User: The target is a bacterial PIG-L family deacetylase: MSSALRLLGIFAHPDDESLVCGGTFARYADQGVETSLIIATRGERGWFNDWHDYPGEKVLGSLREKEVRKACQELGISRLDFLDYIDGDVDLANEHEIIAKLVYLLRQIRPHVVLTFGPDGLYGHPDHIAISQFTTSAILCAADQQYPSAPDLAPHRVSKLYYRFASKAWFTRHMPVFGELVMQIDGQERRAQSWTDWILTTSVDASEYWSQAWRAVLCHKTQFQYPTRLDSLSEQDHRYLWGTQEYYRVFSLVNGGRKEEHDLFEGLSLPASSSSYSVPHKRGEIASF

The starting minibinder is: MVRIDRNGSINENLKNYLAAILEMIIEIASGLEGGEELLERAVDVFYDALFSDADPEELLDELEQIREILEEVLELQEEQRRRS

Predicted complex (target, then binder):
């Protein structure tokens, strides 16, 4: 849809889209934004159950691909692409290869807004850190007229880039339920660090979309199979946990300067925009005003 | 190559992020009219980050400066595209 606003998330593993920004995807899809997702891996090594029951990389990757496709349906994500790297090895990817894959997809999808991880990868997962760097580099390359086109894809200039950080506000909401965000990766303890709330430039109200976000999380059955503290959460708990999603605006080419935002698409509305939300499809003429 | 120390702290990962982005800016800006000034500013941001304390909040200023440079690179790319 040439007239629709376009949102693209670029992440590392199935479930990132739901846990990091599910409410944001659900809200914007409902408002008529065309939403897309790129995931670097199929989560082939993310097994948290009894390791004797581990089905291996190929089987788990196939299961998790089916899970994230169901999650995309719940969130209203209309396009999903994989980069075909293996879980745990994204930071080992050939830099030129992965950037070329991302540039191809950026020039094909032509997003106005991109979401990804910040430099710390949220809790220090090497795949997340790598995707932050590769995404940022690919955005520069995609806009570069000198960067090779293949096939015949025109350069694309992303208008706005956002990172997700774990802020003090985020920890206040999530620590009572999840505890500290700590993982053992490669024999190293990886711990999310709290950033000052000043890093948050943008707050997206997704409180009306908590159930879509929660259903998307539950699609990842290999990651959330058994009763957890999540199973006992009330509607009010869910609204508190998922209802506000906060981001750092890395850049905006449409409304420069630092300011508090409440909508990722600020600065991208049509000059004669109507009082209705950005309506993507054949919703008649009211959307064009 | 991705600039990650798998055993690195958040500060080291942020400095590695800045180095990776600087390398990309160098590669791109060398082909842009006006890119020399951007390169000087990007190098200055990297030097400031190298000598910053390990406190992530002190590195927020470097993030803001890289934000400005990213915007300017993208604007220069667009100017060159329009002229060609």
């Amino acid at each position: 849809m040439s007239s629709a606003l376009r949102l693209l998330g670029i992440f590392a593993h199935p479930d990132d889209e739901s846990l990091v920004c599910g409410g944001t995807f659900a809200r914007y899809a409902d408002q008529g934004v065309e939403t897309s997702l790129i995931i670097a891996t199929r989560g082939e090594r993310g097994w948290f159950n009894d390791w004797h029951d581990y089905p291996g990389e190929k089987v788990l990757g196939s299961l998790r691909e089916k899970e994230v496709r169901k999650a995309c349906q719940e969130l209203g994500i209309s396009r999903l692409d994989f980069l075909d790297y293996i879980d745990g090895d994204v930071d080992l990817a050939n830099e030129h290869e992965i950037i070329a894959k991302l540039v191809y997809l950026l020039r094909q999808i032509r997003p106005h807004v991109v979401l990804t991880f910040g430099p710390d990868g949220l809790y220090g997962h090497p795949d997340h850190i790598a995707i932050s760097q590769f995404t940022t580099s690919a955005i520069l390359c995609a806009a570069d007229q000198q960067y090779p086109s293949a096939p015949d894809l025109a350069p694309h200039r992303v208008s706005k880039l956002y990172y997700r950080f774990a802020s003090k506000a985020w920890f206040t909401r999530h620590m009572p339920v999840f505890g500290e965000l700590v993982m053992q990766i490669d024999g190293q303890e990886r711990r999310a660090q709290s950033w000052t709330d000043w890093i948050l430039t943008t707050s997206v109200d997704a409180s009306e979309y908590w159930s879509q976000a929660w259903r998307a999380v539950l699609c990842h059955k290999t990651q959330f199979q058994y009763p957890t503290r999540l199973d006992s959460l009330s509607e009010q708990d869910h609204r508190y946990l998922w209802g506000t999603q906060e981001y750092y605006r890395v850049f905006s080419l449409v409304n420069g300067g630092r300011k508090e935002e409440h909508d990722l698409f600020e600065g991208l509305s049509l000059p004669a925009s109507s009082s209705s939300y950005s309506v993507p499809h054949k919703r008649g003429e009211i959307a064009s005003f | 190559m991705v600039r990650i120390d798998r055993n690195g702290s958040i500060n080291e990962n942020l400095k590695n992020y800045l180095a990776a982005i600087l390398e990309m800016i160098i590669e791109i800006a060398s082909g842009l009219e006006g890119g020399e000034e951007l390169l000087e500013r990007a190098v200055d941001v990297f030097y400031d980050a190298l000598f910053s304390d390990a406190d992530p909040e002190e590195l927020l200023d470097e993030l803001e400066q890289i934000r400005e440079i990213l915007e300017e690179v993208l604007e220069l790319q667009e100017e060159q595209r329009r002229r060609s």

Expert: All structures and effects described here come from computation, with designs judged by interface scores rather than by experiment.

User: Arg67, in the binder's third helix, rests against target Val250. What does p.Arg67Tyr do?

Expert: It brings a large predicted loss. No reliable binding pose emerges, so new contacts cannot be assigned. A rigid aromatic ring may fit poorly where flexible arginine lies along the target's strand.

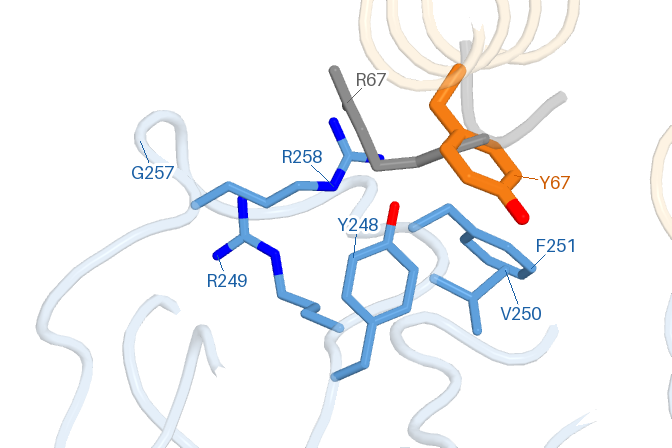
The p.Arg67Tyr site near target Val250 and Phe251, with the old side chain gray, the new one orange and target residues blue. In every panel, a dashed line is a polar contact in that particular model; some don't hold up in repeat predictions, and the text doesn't count them.

User: On the same helix, Glu64 contacts target Trp198, hydrogen-bonds to Tyr248 and forms a salt bridge with Arg258. How does p.Glu64Val fare?

Expert: It is superior by the score and becomes the current lead. Val64 only grazes Arg258, while binder Val2 gains contact with target Gln133 and binder Asn7 loses its hydrogen bond to Gln188. These changes don't explain the gain.

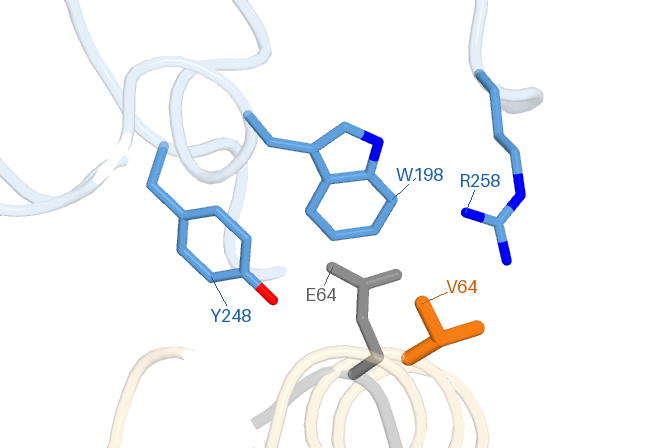
The p.Glu64Val edit with target Trp198, Tyr248 and Arg258.

User: And p.Gly31Glu? That first-helix glycine has no consistent target contact.

Expert: This is predicted to impair binding severely, leaving no dependable pose. Perhaps the position lacks room for a charged side chain, but the contacts offer no explanation.

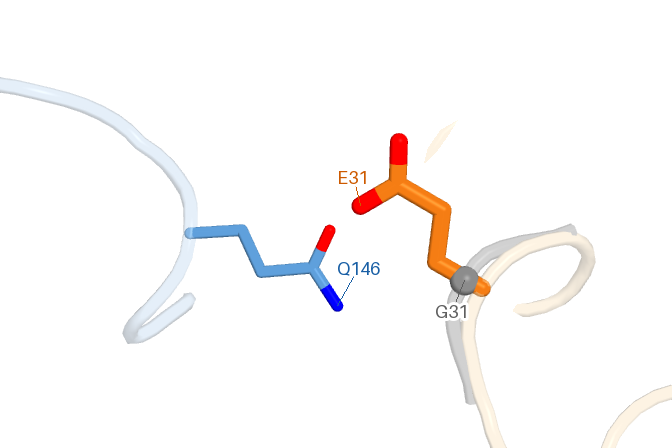
The p.Gly31Glu variant laid onto the earlier pose, beside target Gln146.

User: Ala20, also in the first helix, just brushes target Gln133. What about p.Ala20Gly?

Expert: The design is predicted to bind more tightly and is now the current lead. Gly20 skims Gln133 and Ser137. Binder Tyr17 gains packing and hydrogen bonds with target Ser132, though it stops packing on Tyr163, and binder Arg3 and Arg67 each lose a hydrogen bond. Removing the methyl group may let the helix settle closer.

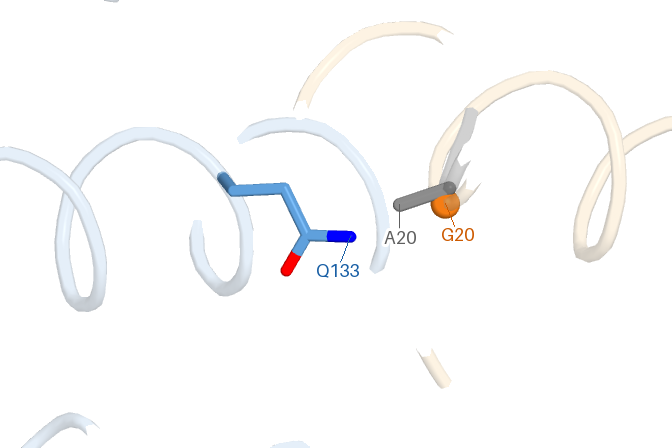
The p.Ala20Gly edit beside target Gln133.

User: Next is p.Leu14Phe + p.Val64Glu. First-helix Leu14 touches target Pro119, and Val64 now lightly meets target Trp198 and Tyr248.

Expert: The pair gives a predicted gain and takes over as the current lead, keeping Gly20. Phe14 lies against Pro119, Phe165 and Trp195, and the restored Glu64 again bonds to Tyr248 and Arg258. The larger ring plausibly fills an aromatic patch, but neither edit can be credited alone.

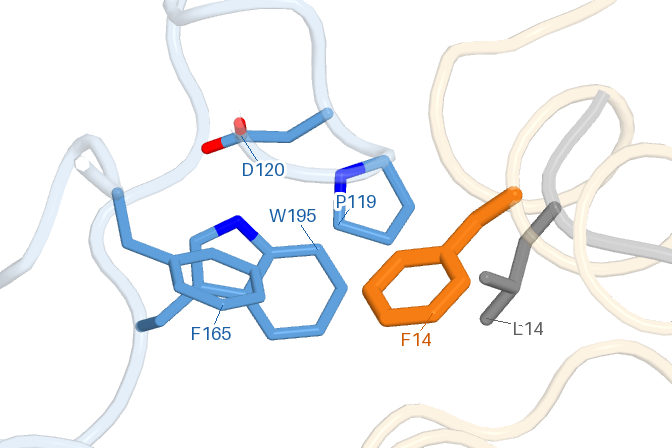
The p.Leu14Phe edit with target Pro119, Asp120, Phe165 and Trp195.

User: Met24, in the first helix, sits against target Ser137 and Cys141. What happens with p.Met24Glu?

Expert: It is far inferior by the score. The binder adopts another pose, in which Glu24 has no stable contact. Burying a carboxylate against this uncharged patch would probably be costly.

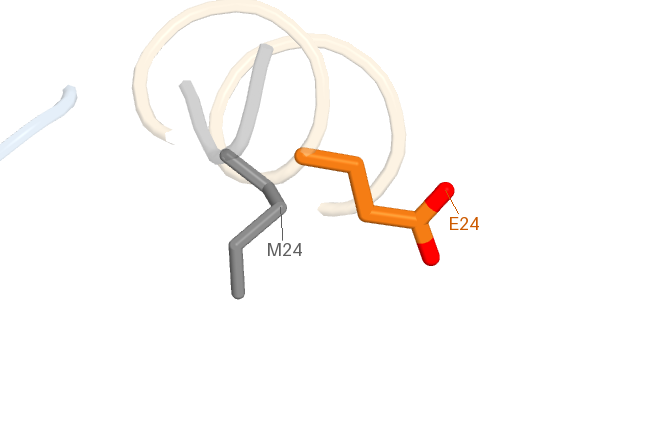
The p.Met24Glu site, with the old binder laid onto the new pose.

User: How about p.Leu70Val, in the third helix, where leucine touches target Leu140 and Phe251?

Expert: That design is predicted to bind more weakly. Val70 keeps Phe251 but loses Leu140, suggesting that it is too short to bridge these hydrophobic residues.

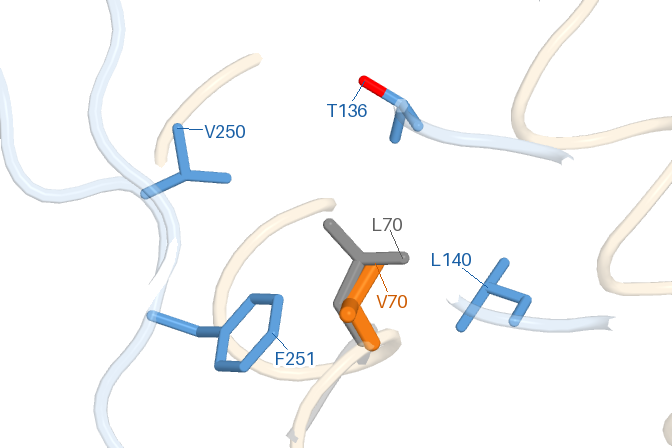
The p.Leu70Val edit with target Thr136, Leu140, Val250 and Phe251.

User: Gly8, in the binder's N-terminal loop, grazes target Arg190. Does p.Gly8Ala matter?

Expert: The score hardly moves, so the current lead stays. Ala8 grazes Arg190 too, and a methyl group seems tolerable, although binder Val2 loses its packing.

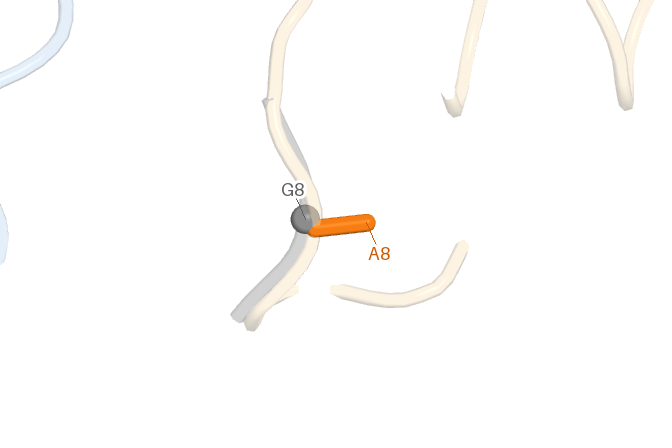
A close-up of the p.Gly8Ala site.

User: In that loop, Ile4 nestles against target Asp91, Pro126, Ile129 and Ala130. What of p.Ile4Leu?

Expert: Predicted binding is essentially unchanged, and the edit is not kept. Leu4 retains only Pro126 and Ile129, which may be enough hydrophobic contact here.

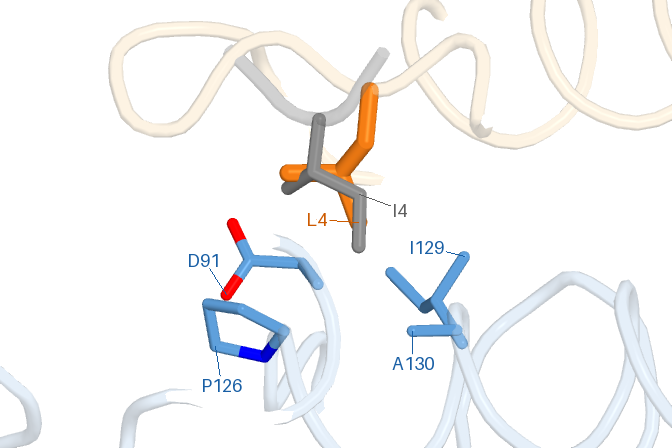
The p.Ile4Leu edit with target Asp91, Pro126, Ile129 and Ala130.

User: What follows from p.Ile28Lys? This first-helix isoleucine leans on target Leu140.

Expert: A large predicted loss follows. The pose changes, and Lys28 finds no lasting partner. A charged amine is probably a poor match for the leucine surface.

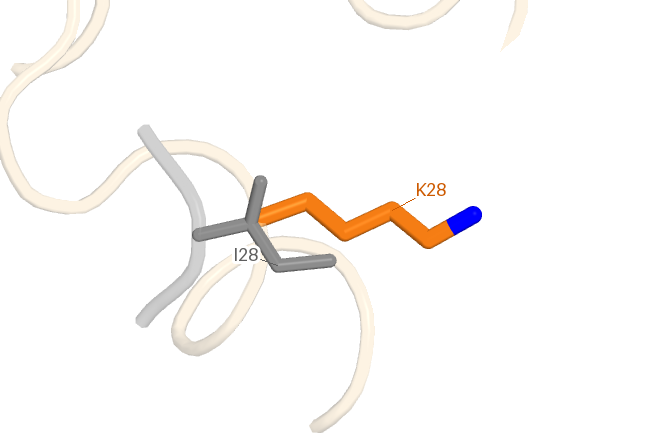
The p.Ile28Lys site, with the old binder laid onto the new pose.

User: Consider p.Asn13Gln + p.Tyr17Phe, both in the first helix. Asn13 brushes target Ile129. Tyr17 packs against target Pro119, Ser132 and Gln133, and hydrogen-bonds with Ser132, Gln133, Thr136 and Tyr163.

Expert: Together they are predicted to impair binding greatly. Gln13 moves to Gln193 and Trp195, while Phe17 meets Pro119, Tyr163, Phe165 and Tyr248 without hydrogen bonding. Losing the hydroxyl may unseat the helix, though Gln13 could also be responsible.

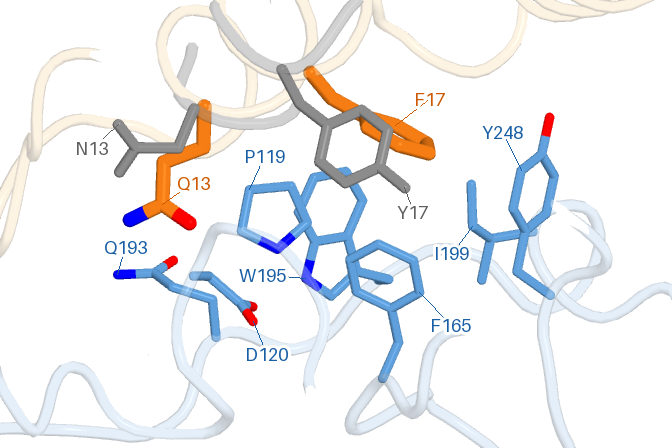
The p.Asn13Gln + p.Tyr17Phe edits near target Pro119, Phe165, Gln193 and Trp195, with the old binder laid onto the new pose.

User: Third-helix Glu71 touches target Phe251 and hydrogen-bonds to the Ser252 backbone. How does p.Glu71Gln compare?

Expert: It scores about level with the current lead, which stands. Gln71 contacts Leu253 instead, so the charge and hydrogen bond appear dispensable.

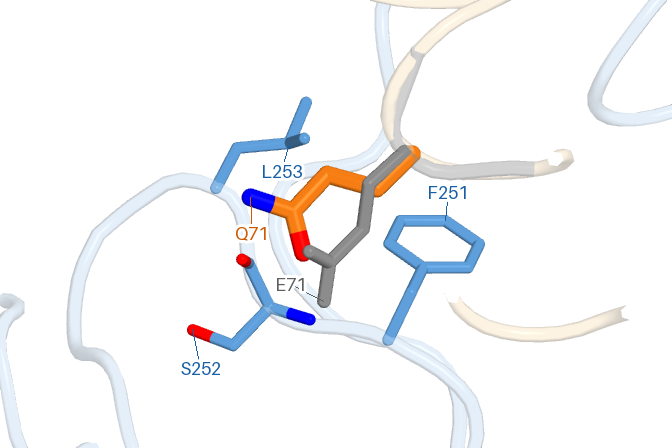
The p.Glu71Gln edit with target Phe251, Ser252 and Leu253.

User: What about p.Ile28Met, at the isoleucine resting on target Leu140?

Expert: There is no clear predicted change, so Ile28 remains. Met28 holds Leu140 and also reaches Asp144. Given the lysine result, hydrophobic character seems to matter more than exact shape.

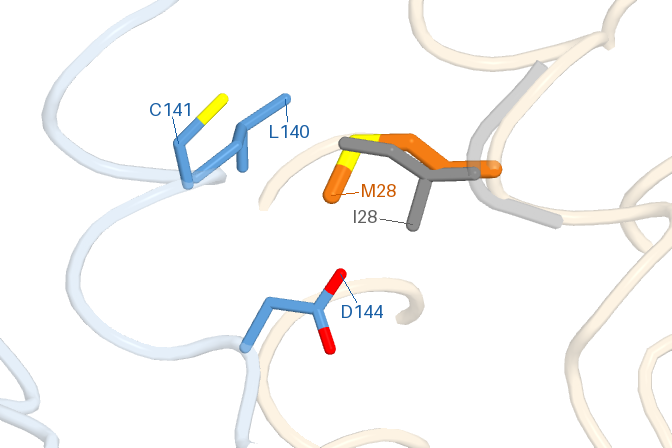
The p.Ile28Met edit with target Leu140, Cys141 and Asp144.

User: And p.Glu71Met, replacing the glutamate that meets target Phe251 and the Ser252 backbone?

Expert: It makes little difference to the score and is not adopted. Met71 keeps Phe251 without the hydrogen bond, again suggesting a permissive position.

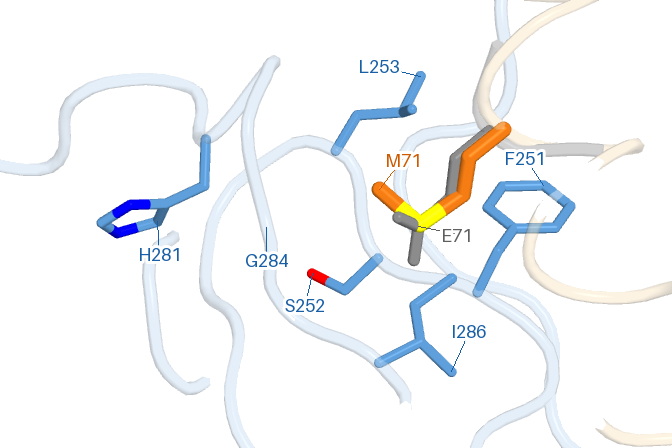
The p.Glu71Met edit near target Phe251, Ser252 and Leu253.

User: Now p.Tyr17Phe + p.Met24Glu. Tyr17 has its hydrogen-bond network around target Ser132, and Met24 covers target Ser137 and Cys141.

Expert: This design is predicted to bind far more weakly. It sits in a different pose, with neither new residue in steady contact. Since p.Met24Glu alone caused a large predicted loss, this says little about Phe17.

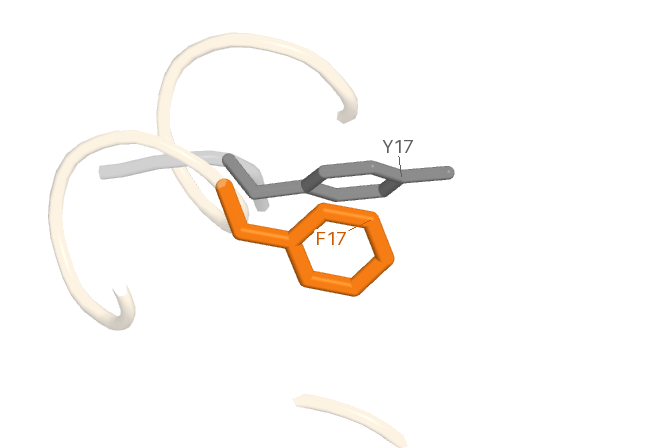
The p.Tyr17Phe site, with the old binder laid onto the new pose.

User: Val2, in the N-terminal loop, contacts target Ala130, Gln133 and Phe134. What does p.Val2Trp give?

Expert: The score is much the same, and Val2 stays. Trp2 touches only Gln133. The chain end can probably shift to accommodate the bulk.

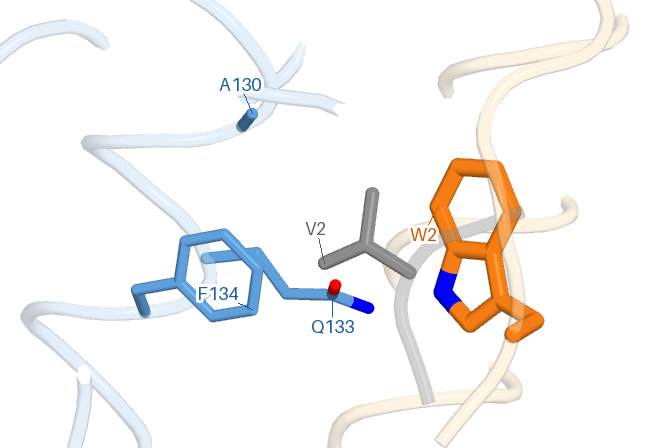
The p.Val2Trp edit with target Ala130, Gln133 and Phe134.

User: Arg81, late in the third helix, lies against target Gln145. What is the effect of p.Arg81Gln?

Expert: It is neutral by the score and is not carried forward. Gln81 keeps that contact, which apparently needs no positive charge.

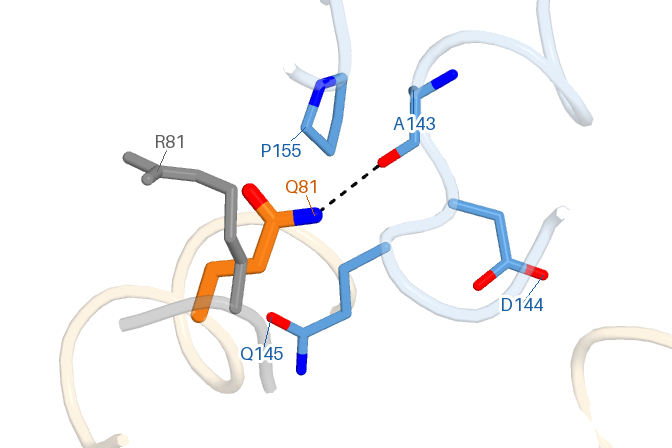
The p.Arg81Gln edit near target Asp144 and Gln145.

User: Which design is best overall, and what does this target want?

Expert: The best carries p.Leu14Phe + p.Ala20Gly, with position 64 back to glutamate, and is far superior to the start by the score. Its sequence is: MVRIDRNGSINENFKNYLAGILEMIIEIASGLEGGEELLERAVDVFYDALFSDADPEELLDELEQIREILEEVLELQEEQRRRS

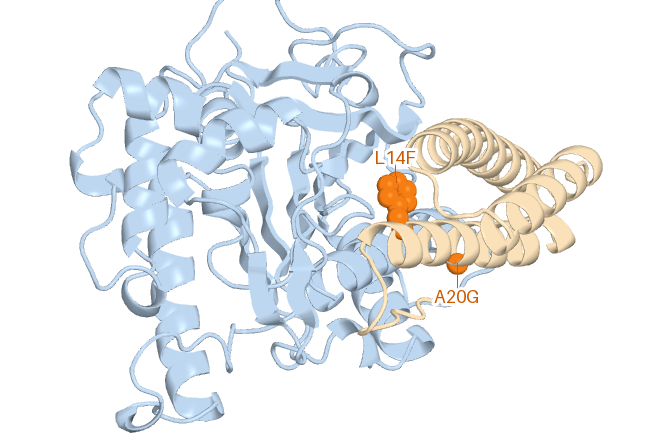
The final complex, with the target pale blue, the binder pale orange and side chains that differ from the start as orange spheres.

The predictions favor a hydrophobic face built from the binder's first and third helices: Met24 against target Ser137 and Cys141, isoleucine or methionine at 28 against Leu140, and Leu70 spanning Leu140 and Phe251. They favor glycine at 20, beside target Gln133. They also support Phe14 in the Pro119, Phe165 and Trp195 patch and hydrogen-bonding Tyr17 near Ser132, although neither position was changed alone.

Binder Arg6 and Glu75 form modelled salt bridges, with target Asp91 and Asp186 and with Arg157 respectively, but their importance is untested. Glu64 pairs with target Arg258, yet valine there scored better in the starting design. Binder positions 2, 4, 8, 71 and 81 tolerate the replacements tried.

The predictions argue against glutamate at binder position 24 or 31, lysine at 28, tyrosine in place of Arg67, and shortening Leu70 to valine.